Biochemist: The target is the carboxymuconolactone decarboxylase-like domain-containing protein from Friedmanniomyces endolithicus.

Target sequence: MLVGLGEATQGVLPLDAREVVSLVCAAHFGSVYATQAHTEIAMKLKLLSHAQCQSITAGEKAEGMSEVGNLAYETAYFLLNVRGPLSQELWDQCLRAFGKEGTVGLVHYVALCTWTSIALNAAM

Starting minibinder: SKKEIKRKKKEAKKIIREAMENPENVSYDEAIGALKMLLILILLDPDDPDNKEDLELAKKAHVQFV

Predicted structure:
Amino acid sequence: MLVGLGEATQGVLPLDAREVVSLVCAAHFGSVYATQAHTEIAMKLKLLSHAQCQSITAGEKAEGMSEVGNLAYETAYFLLNVRGPLSQELWDQCLRAFGKEGTVGLVHYVALCTWTSIALNAAM
Amino acid sequence: SKKEIKRKKKEAKKIIREAMENPENVSYDEAIGALKMLLILILLDPDDPDNKEDLELAKKAHVQFV
């Protein structure tokens, strides 16, 4: 079980939101290893169904996710795919759902996944 | 220098392995910092024969820490 160090030390995001972001990033950067591992984690912890993980991995928003899962998907997708600043609407929704520390944590987590994914892709 | 890169890789890997085995002994910032350092060092010496093994460790650390 990969309920690991990062989760314990971050502490600011719901687990399902974190796994959604991990899968969005893995799909975006083509990380087969991360896709497989996070699909296993999400299913083992009963955070996402296999079908939900498959949708996200295919670059689509999954059906039937929680409100925080939907928001995490929309926010990560926007940060990775849309030029310019994060929309005020998404930022405000994130503040309501995650609080200030959680919202900053979400943005930081997308950036961290991006940093490591780019570095791994360059090194492979 | 390649000698310095190898030494720094050894240090980074030690922290990564400790964080994976005994996560209570290594802060989140230390674990992430070590992962980033390992990846930077791999890129700085792309011909190092150890890079294959180092990259596998980095992938596992990425999944576990990130």
């Amino acid at each position: 079980m990969l309920v690991g160090l990062g989760e314990a030390t971050q502490g600011v995001l719901p687990l399902d939101a974190r796994e959604v972001v991990s899968l969005v990033c893995a799909a975006h950067f083509g990380s087969v290893y991360a896709t497989q591992a996070h699909t296993e984690i999400a299913m083992k912890l009963k955070l996402l169904s296999h079908a939900q993980c498959q949708s996200i991995t295919a670059g689509e928003k999954a059906e039937g996710m929680s409100e925080v899962g939907n928001l995490a998907y929309e926010t990560a997708y926007f940060l990775l795919n849309v030029r310019g600043p994060l929309s005020q609407e998404l930022w405000d929704q994130c503040l309501r759902a995650f609080g200030k520390e959680g919202t900053v944590g979400l943005v930081h987590y997308v950036a961290l996944c991006t940093w490591t994914s780019i570095a791994l892709n360059a090194a492979m | 220098s390649k000698k310095e890169i190898k030494r720094k890789k050894k240090e980074a890997k030690k922290i990564i392995r400790e964080a994976m085995e005994n996560p209570e002994n290594v802060s989140y910032d230390e674990a992430i910092g070590a992962l980033k350092m390992l990846l930077i060092l791999i890129l700085l010496d792309p011909d190092d024969p150890d890079n294959k093994e180092d990259l596998e460790l980095a992938k596992k650390a990425h999944v576990q820490f990130v």

Structural biologist: All structures and outcomes here are computed rather than measured, and real binding may differ.

Biochemist: The first round changes binder Tyr28 to Phe in helix 2 and Lys59 to His in helix 3. Tyr28 touches target Gly6 and Gln10; Lys59 touches target Tyr33 and Met124. Tighter or looser?

Structural biologist: Neither; predicted affinity is similar, so the starting design remains our template. Phe28 adds target Leu112, while His59 trades target Met124 for Leu120.

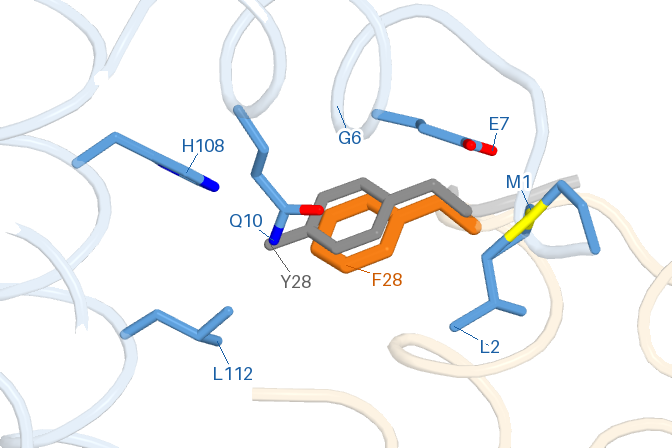
Tyr28 to Phe near target Gly6, Gln10 and Leu112, with the old side chain gray, the new orange and target residues blue. Dashes in these pictures mark polar contacts in a single prediction; the text counts only contacts that most of the models share.

Biochemist: If Lys36, on helix 2 against target Trp115, becomes Met, which way does binding move?

Structural biologist: Upward, in the prediction, and Met36 joins the template. It reaches target Thr116 and Ala119 as well as Trp115. This largely nonpolar patch probably prefers an uncharged side chain.

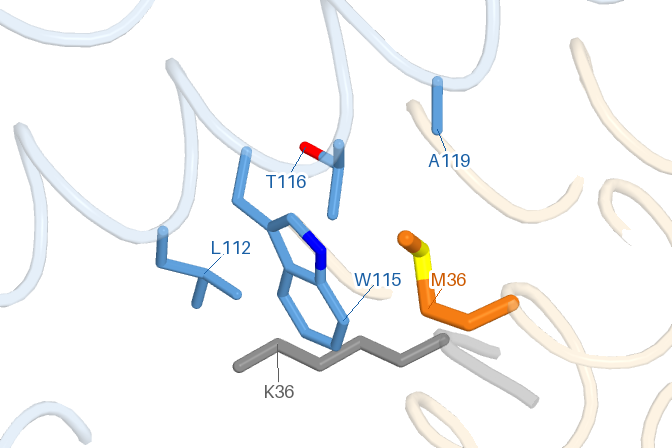
Lys36 to Met near target Trp115, Thr116 and Ala119.

Biochemist: Binder His62, in helix 3, hydrogen-bonds to target Thr116 and touches Leu120. What should I expect from His62 to Gln?

Structural biologist: Expect stronger binding; Gln62 is kept. It preserves those contacts and adds a hydrogen bond to target Ser117, so its amide seems to suit the neighboring hydroxyl residues.

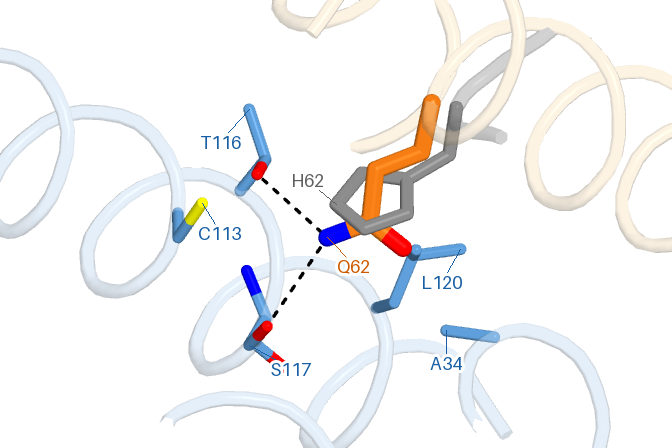
His62 to Gln near target Thr116, Ser117 and Leu120.

Biochemist: Binder Asp29, in helix 2, hydrogen-bonds to the target backbone at Leu5 and Gly6. Does Asp29 to Tyr, with Lys59 to Met, enhance binding?

Structural biologist: No, it greatly reduces predicted binding. Tyr29 finds no stable contact, while Met59 keeps lysine's partners. I suspect the lost backbone bonds, though the edits are not separated.

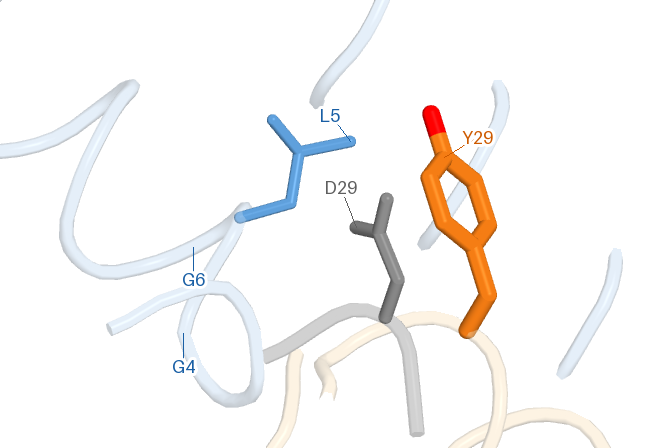
Asp29 to Tyr near target Gly4, Leu5 and Gly6.

Biochemist: The binder's terminal Val66 lies against target Tyr109, Leu112, Cys113 and Thr116. Say we change Val66 to Thr. Gain, loss or no real change?

Structural biologist: No real change is predicted, so Val66 stays. Thr66 adds hydrogen bonds to target Ser22 and His38 but leaves Leu112 and Thr116, perhaps an even trade.

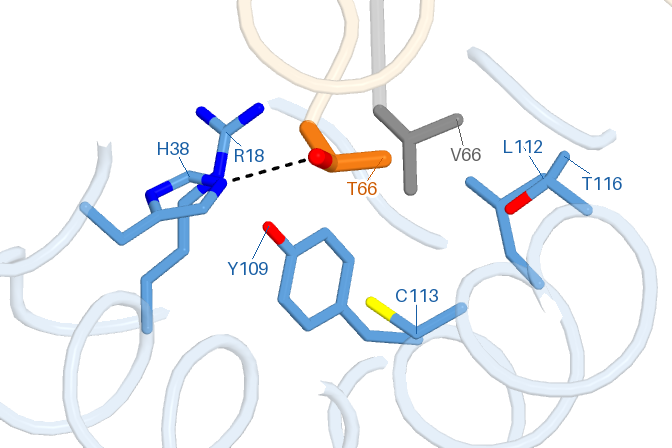
Val66 to Thr near target His38, Tyr109 and Cys113.

Biochemist: Next come Tyr28 to Leu and Asp29 to Glu, where both old residues touch target Leu5 and Gly6. Tighter or looser?

Structural biologist: Neither, as modelled, and the template stands. Leu28 loses target Gln10 and Leu112, while Glu29 still bonds to the target's Leu5 backbone. Keeping a carboxylate may be what matters.

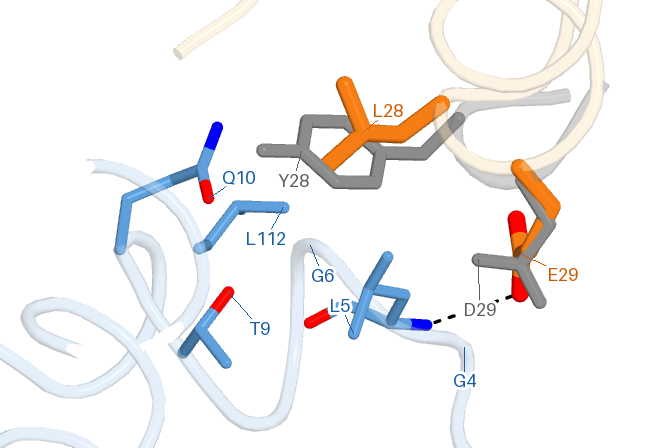
Tyr28 to Leu and Asp29 to Glu near target Leu5, Gly6 and Gln10.

Biochemist: Binder Leu39, in helix 2, rests on target Ala119 and Leu120. Where does binding go with Leu39 to Trp plus Asp29 to Val?

Structural biologist: Sharply downward, by prediction. The binder cannot be placed reliably, so there are no contacts to interpret. Crowding by tryptophan or loss of the carboxylate could be responsible.

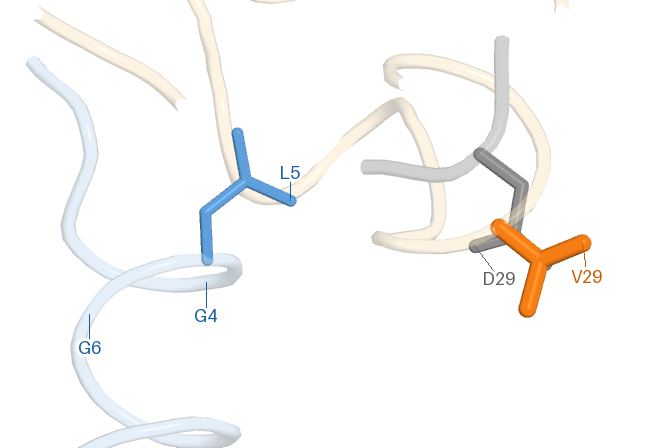
Asp29 to Val near target Gly4, Leu5 and Gly6.

Biochemist: Binder Ile42, in helix 2, touches target Ala123, and Val66's backbone bonds to target Arg18 and Tyr109. What about Ile42 to Gln with Val66 to Phe?

Structural biologist: Expect weaker binding. Gln42 only grazes target Ala123; Phe66 keeps valine's packing, but its backbone exchanges target Arg18 for Ser22. Either edit could carry the cost.

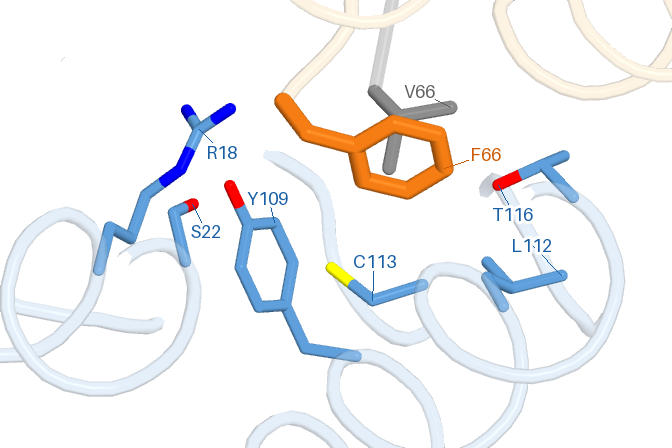
Val66 to Phe near target Arg18, Ser22 and Tyr109.

Biochemist: In binder helix 3, Leu55 touches target Ala123 and Met124, and Val63 nestles among target Tyr33, Ala34, Ala37 and His38. Does Leu55 to Tyr with Val63 to Ser enhance binding?

Structural biologist: No, computed binding falls. Tyr55 gains a hydrogen bond to the target's Leu120 backbone, but Ser63 retains only target Tyr33. Serine may underfill that hollow, and tyrosine's bulk may also hurt.

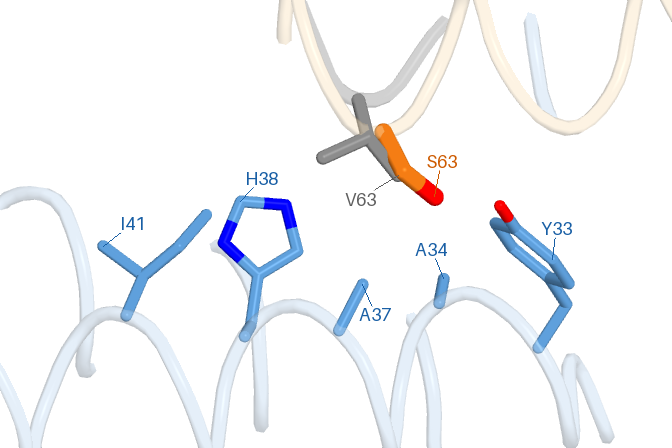
Val63 to Ser near target Tyr33, Ala34, Ala37 and His38.

Biochemist: This round changes only Asp29 to Lys, at the contact with the target's Leu5 and Gly6 backbone. Gain, loss or no real change?

Structural biologist: A large predicted loss. Lys29 makes no lasting contact. Those target residues begin a helix, where exposed backbone NH groups probably welcome a negative charge and disfavor a positive one.

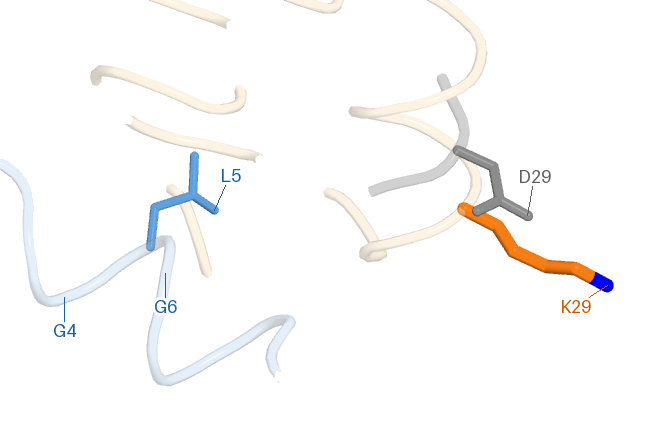
Asp29 to Lys near target Gly4, Leu5 and Gly6.

Biochemist: In the template, Tyr28 hydrogen-bonds to target Gln10, and Leu55 still meets target Ala123 and Met124. Is Tyr28 to Phe with Leu55 to Val tighter or looser?

Structural biologist: Tighter, as predicted structures go, and both edits are kept. Phe28 retains its packing without the hydrogen bond, and Val55 touches only target Ala123. The contacts don't explain the gain.

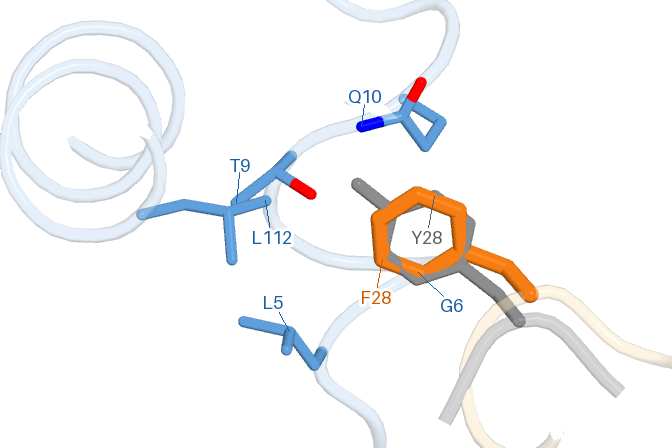
Tyr28 to Phe near target Leu5, Gln10 and Leu112.

Biochemist: If this template acquires Val66 to Leu, where valine meets target Tyr109, Leu112 and Cys113, which way does binding move?

Structural biologist: Probably nowhere; the prediction stays flat and Val66 remains. Leu66 exchanges packing against target Tyr109 for Thr116, suggesting some latitude at the terminus.

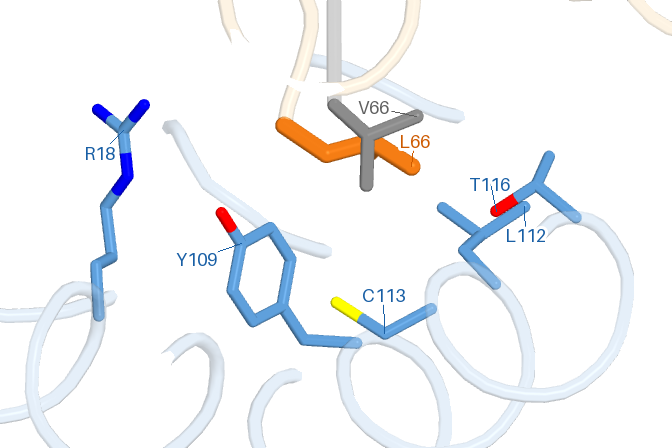
Val66 to Leu near target Tyr109, Leu112 and Thr116.

Biochemist: Binder Phe28 covers target Leu5, Gly6, Gln10 and Leu112, while Phe65, in helix 3, skims target Gln10 and Arg18. What do you expect from Phe28 to Gly with Phe65 to Ile?

Structural biologist: Expect stronger binding; both enter the template. Neither new residue makes much contact, but binder Asp29 gains a bond to the backbone of target Glu7, despite their like charges. Removing bulk may let the aspartate settle against that helix.

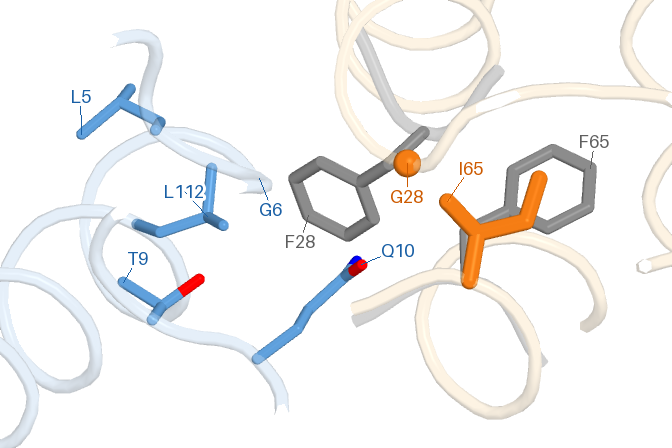
Phe28 to Gly and Phe65 to Ile, with target Gly6, Gln10 and Leu112.

Biochemist: Binder Ala58, in helix 3, just brushes target Leu120, as Ile65 does target Gln10. Does Ala58 to Trp with Ile65 to Thr enhance binding?

Structural biologist: No, predicted binding drops steeply, and no dependable arrangement of the complex emerges. Tryptophan may not fit there, though Thr65 could contribute.

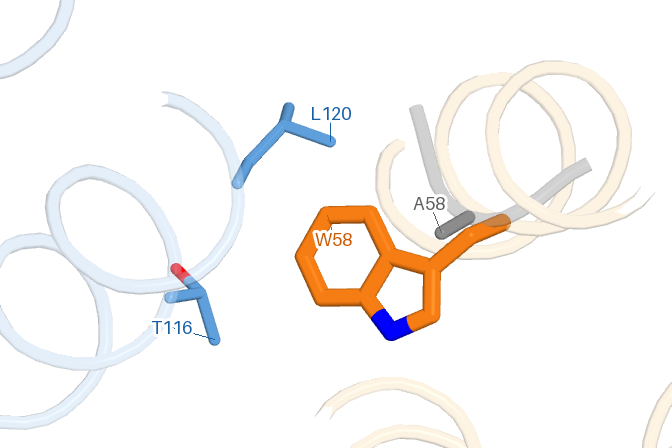
Ala58 to Trp near target Thr116 and Leu120.

Biochemist: Binder Gly28 scarcely reaches target Gly6 and Gln10, and Lys60, in helix 3, leans on target Tyr33. With Gly28 to Gln and Lys60 to Phe, gain, loss or neither?

Structural biologist: A large computed loss. Gln28 touches target Gly6 and Phe60 keeps target Tyr33, but binder Leu39 and Ile40 lose target Trp115. Either edit might shift helix 2.

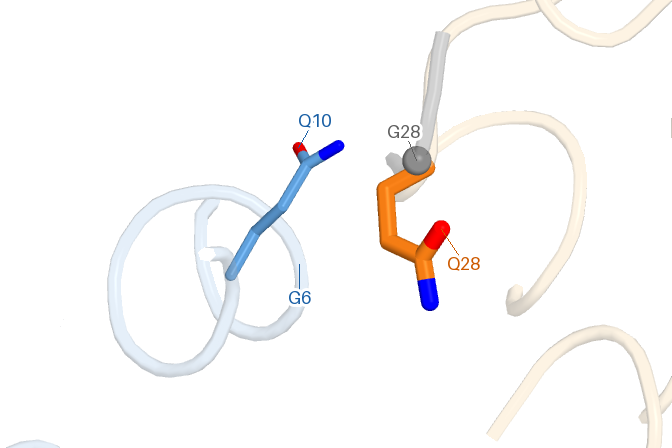
Gly28 to Gln near target Gly6 and Gln10.

Biochemist: Binder Leu43, in helix 2, contacts target Ala122 and Ala123, and Val63 fills its hollow by target Ala37. Is Leu43 to Ala with Val63 to Pro tighter or looser?

Structural biologist: Far looser, in the prediction. Ala43 has no consistent contact, and Pro63 loses target Ala34. Alanine is probably too short, and proline may distort helix 3.

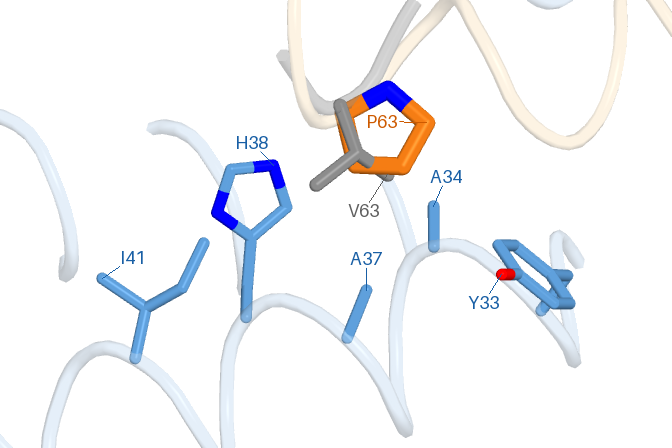
Val63 to Pro near target Tyr33, Ala34, Ala37 and His38.

Biochemist: In binder helix 2, Ile32 touches target Leu112, and Ile42 now only grazes target Ala123. Where does binding move with Ile32 to Met and Ile42 to Phe?

Structural biologist: Far downward, as modelled. Met32 adds target Leu5, Gly6 and Gln10, and Phe42 meets target Ala123, which binder Val55 loses. The larger side chains may disturb the fit despite touching more.

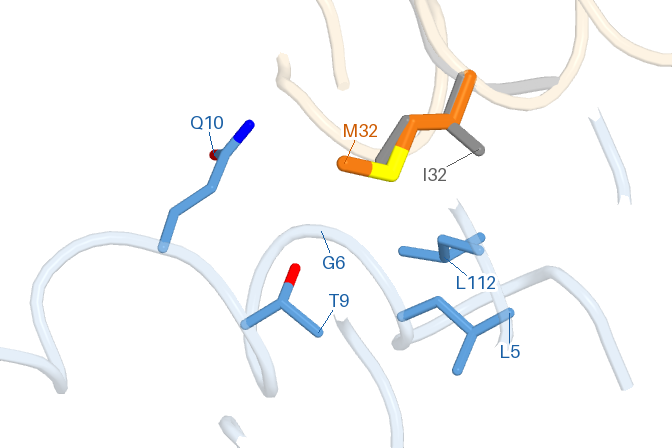
Ile32 to Met near target Leu5, Gln10 and Leu112.

Biochemist: Binder Asp29 now bonds to the target backbone from Leu5 through Glu7. What should Asp29 to Thr do?

Structural biologist: Expect weaker binding. Thr29 touches only target Val3; its hydroxyl apparently cannot replace the carboxylate.

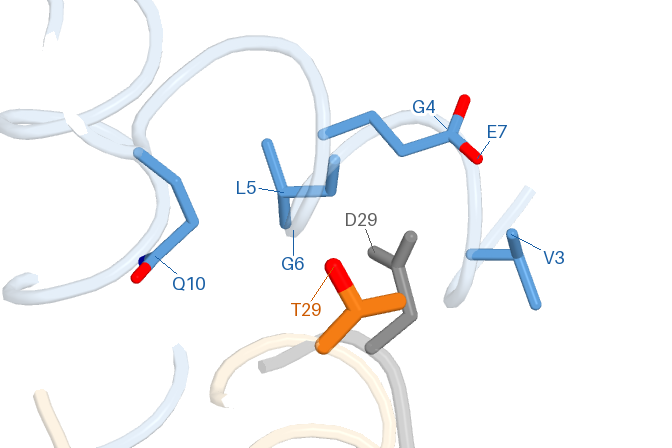
Asp29 to Thr near target Val3, Leu5, Gly6 and Glu7.

Biochemist: Binder Val55 touches target Ala123. Does Val55 to Trp enhance binding?

Structural biologist: No, it reduces predicted binding. Trp55 adds target Met124 and Leu120, bonding to the latter's backbone, but binder Leu39 and Ile40 lose target Trp115. As with tyrosine earlier, a large ring here may gain local contacts at the expense of others.

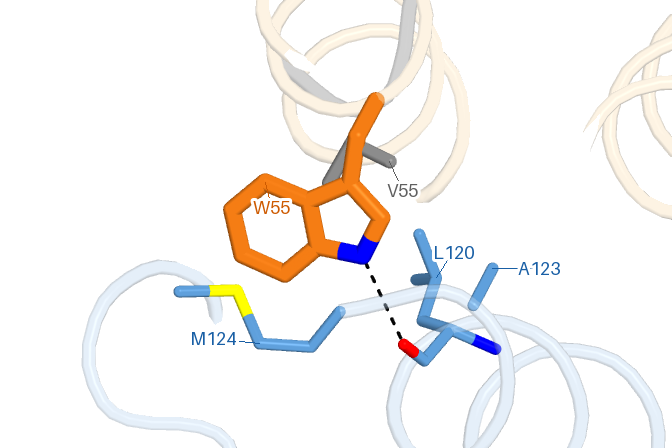
Val55 to Trp near target Leu120, Ala123 and Met124.

Biochemist: Which design comes out best overall?

Structural biologist: The template carrying Tyr28 to Gly, Lys36 to Met, Leu55 to Val, His62 to Gln and Phe65 to Ile. It is predicted to bind far better than the start, with a confidently modelled interface.

Final sequence: SKKEIKRKKKEAKKIIREAMENPENVSGDEAIGALMMLLILILLDPDDPDNKEDVELAKKAQVQIV

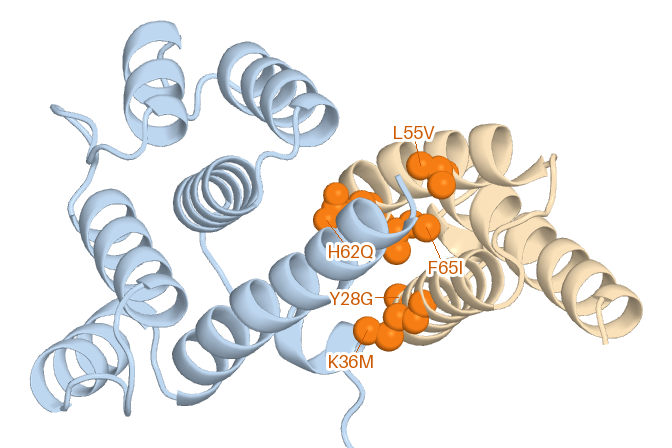
The final complex, with the target pale blue, the binder pale orange and side chains that differ from the start as orange spheres.

Biochemist: So what does this target want from a binder?

Structural biologist: The predictions favor two polar anchors: a carboxylate at binder position 29, facing the target backbone from Leu5 to Glu7, and Gln62, bonding to target Thr116 and Ser117. They also favor a nonpolar helix 2 face, with binder Ile32, Met36, Leu39, Ile40 and Leu43 covering the target from Leu112 to Ala123. Compact valines suit binder positions 55 and 63, while position 66 accepts Val, Thr or Leu. Positions 28 and 65 need no aromatic ring, although Gly and Ile are only assessed together.

The predictions argue against removing the carboxylate at 29 or putting Trp at 55. Less certainly, because the edits come in pairs, they disfavor large rings at 39, 42, 58 and 60, Ala at 43, and Ser or Pro at 63.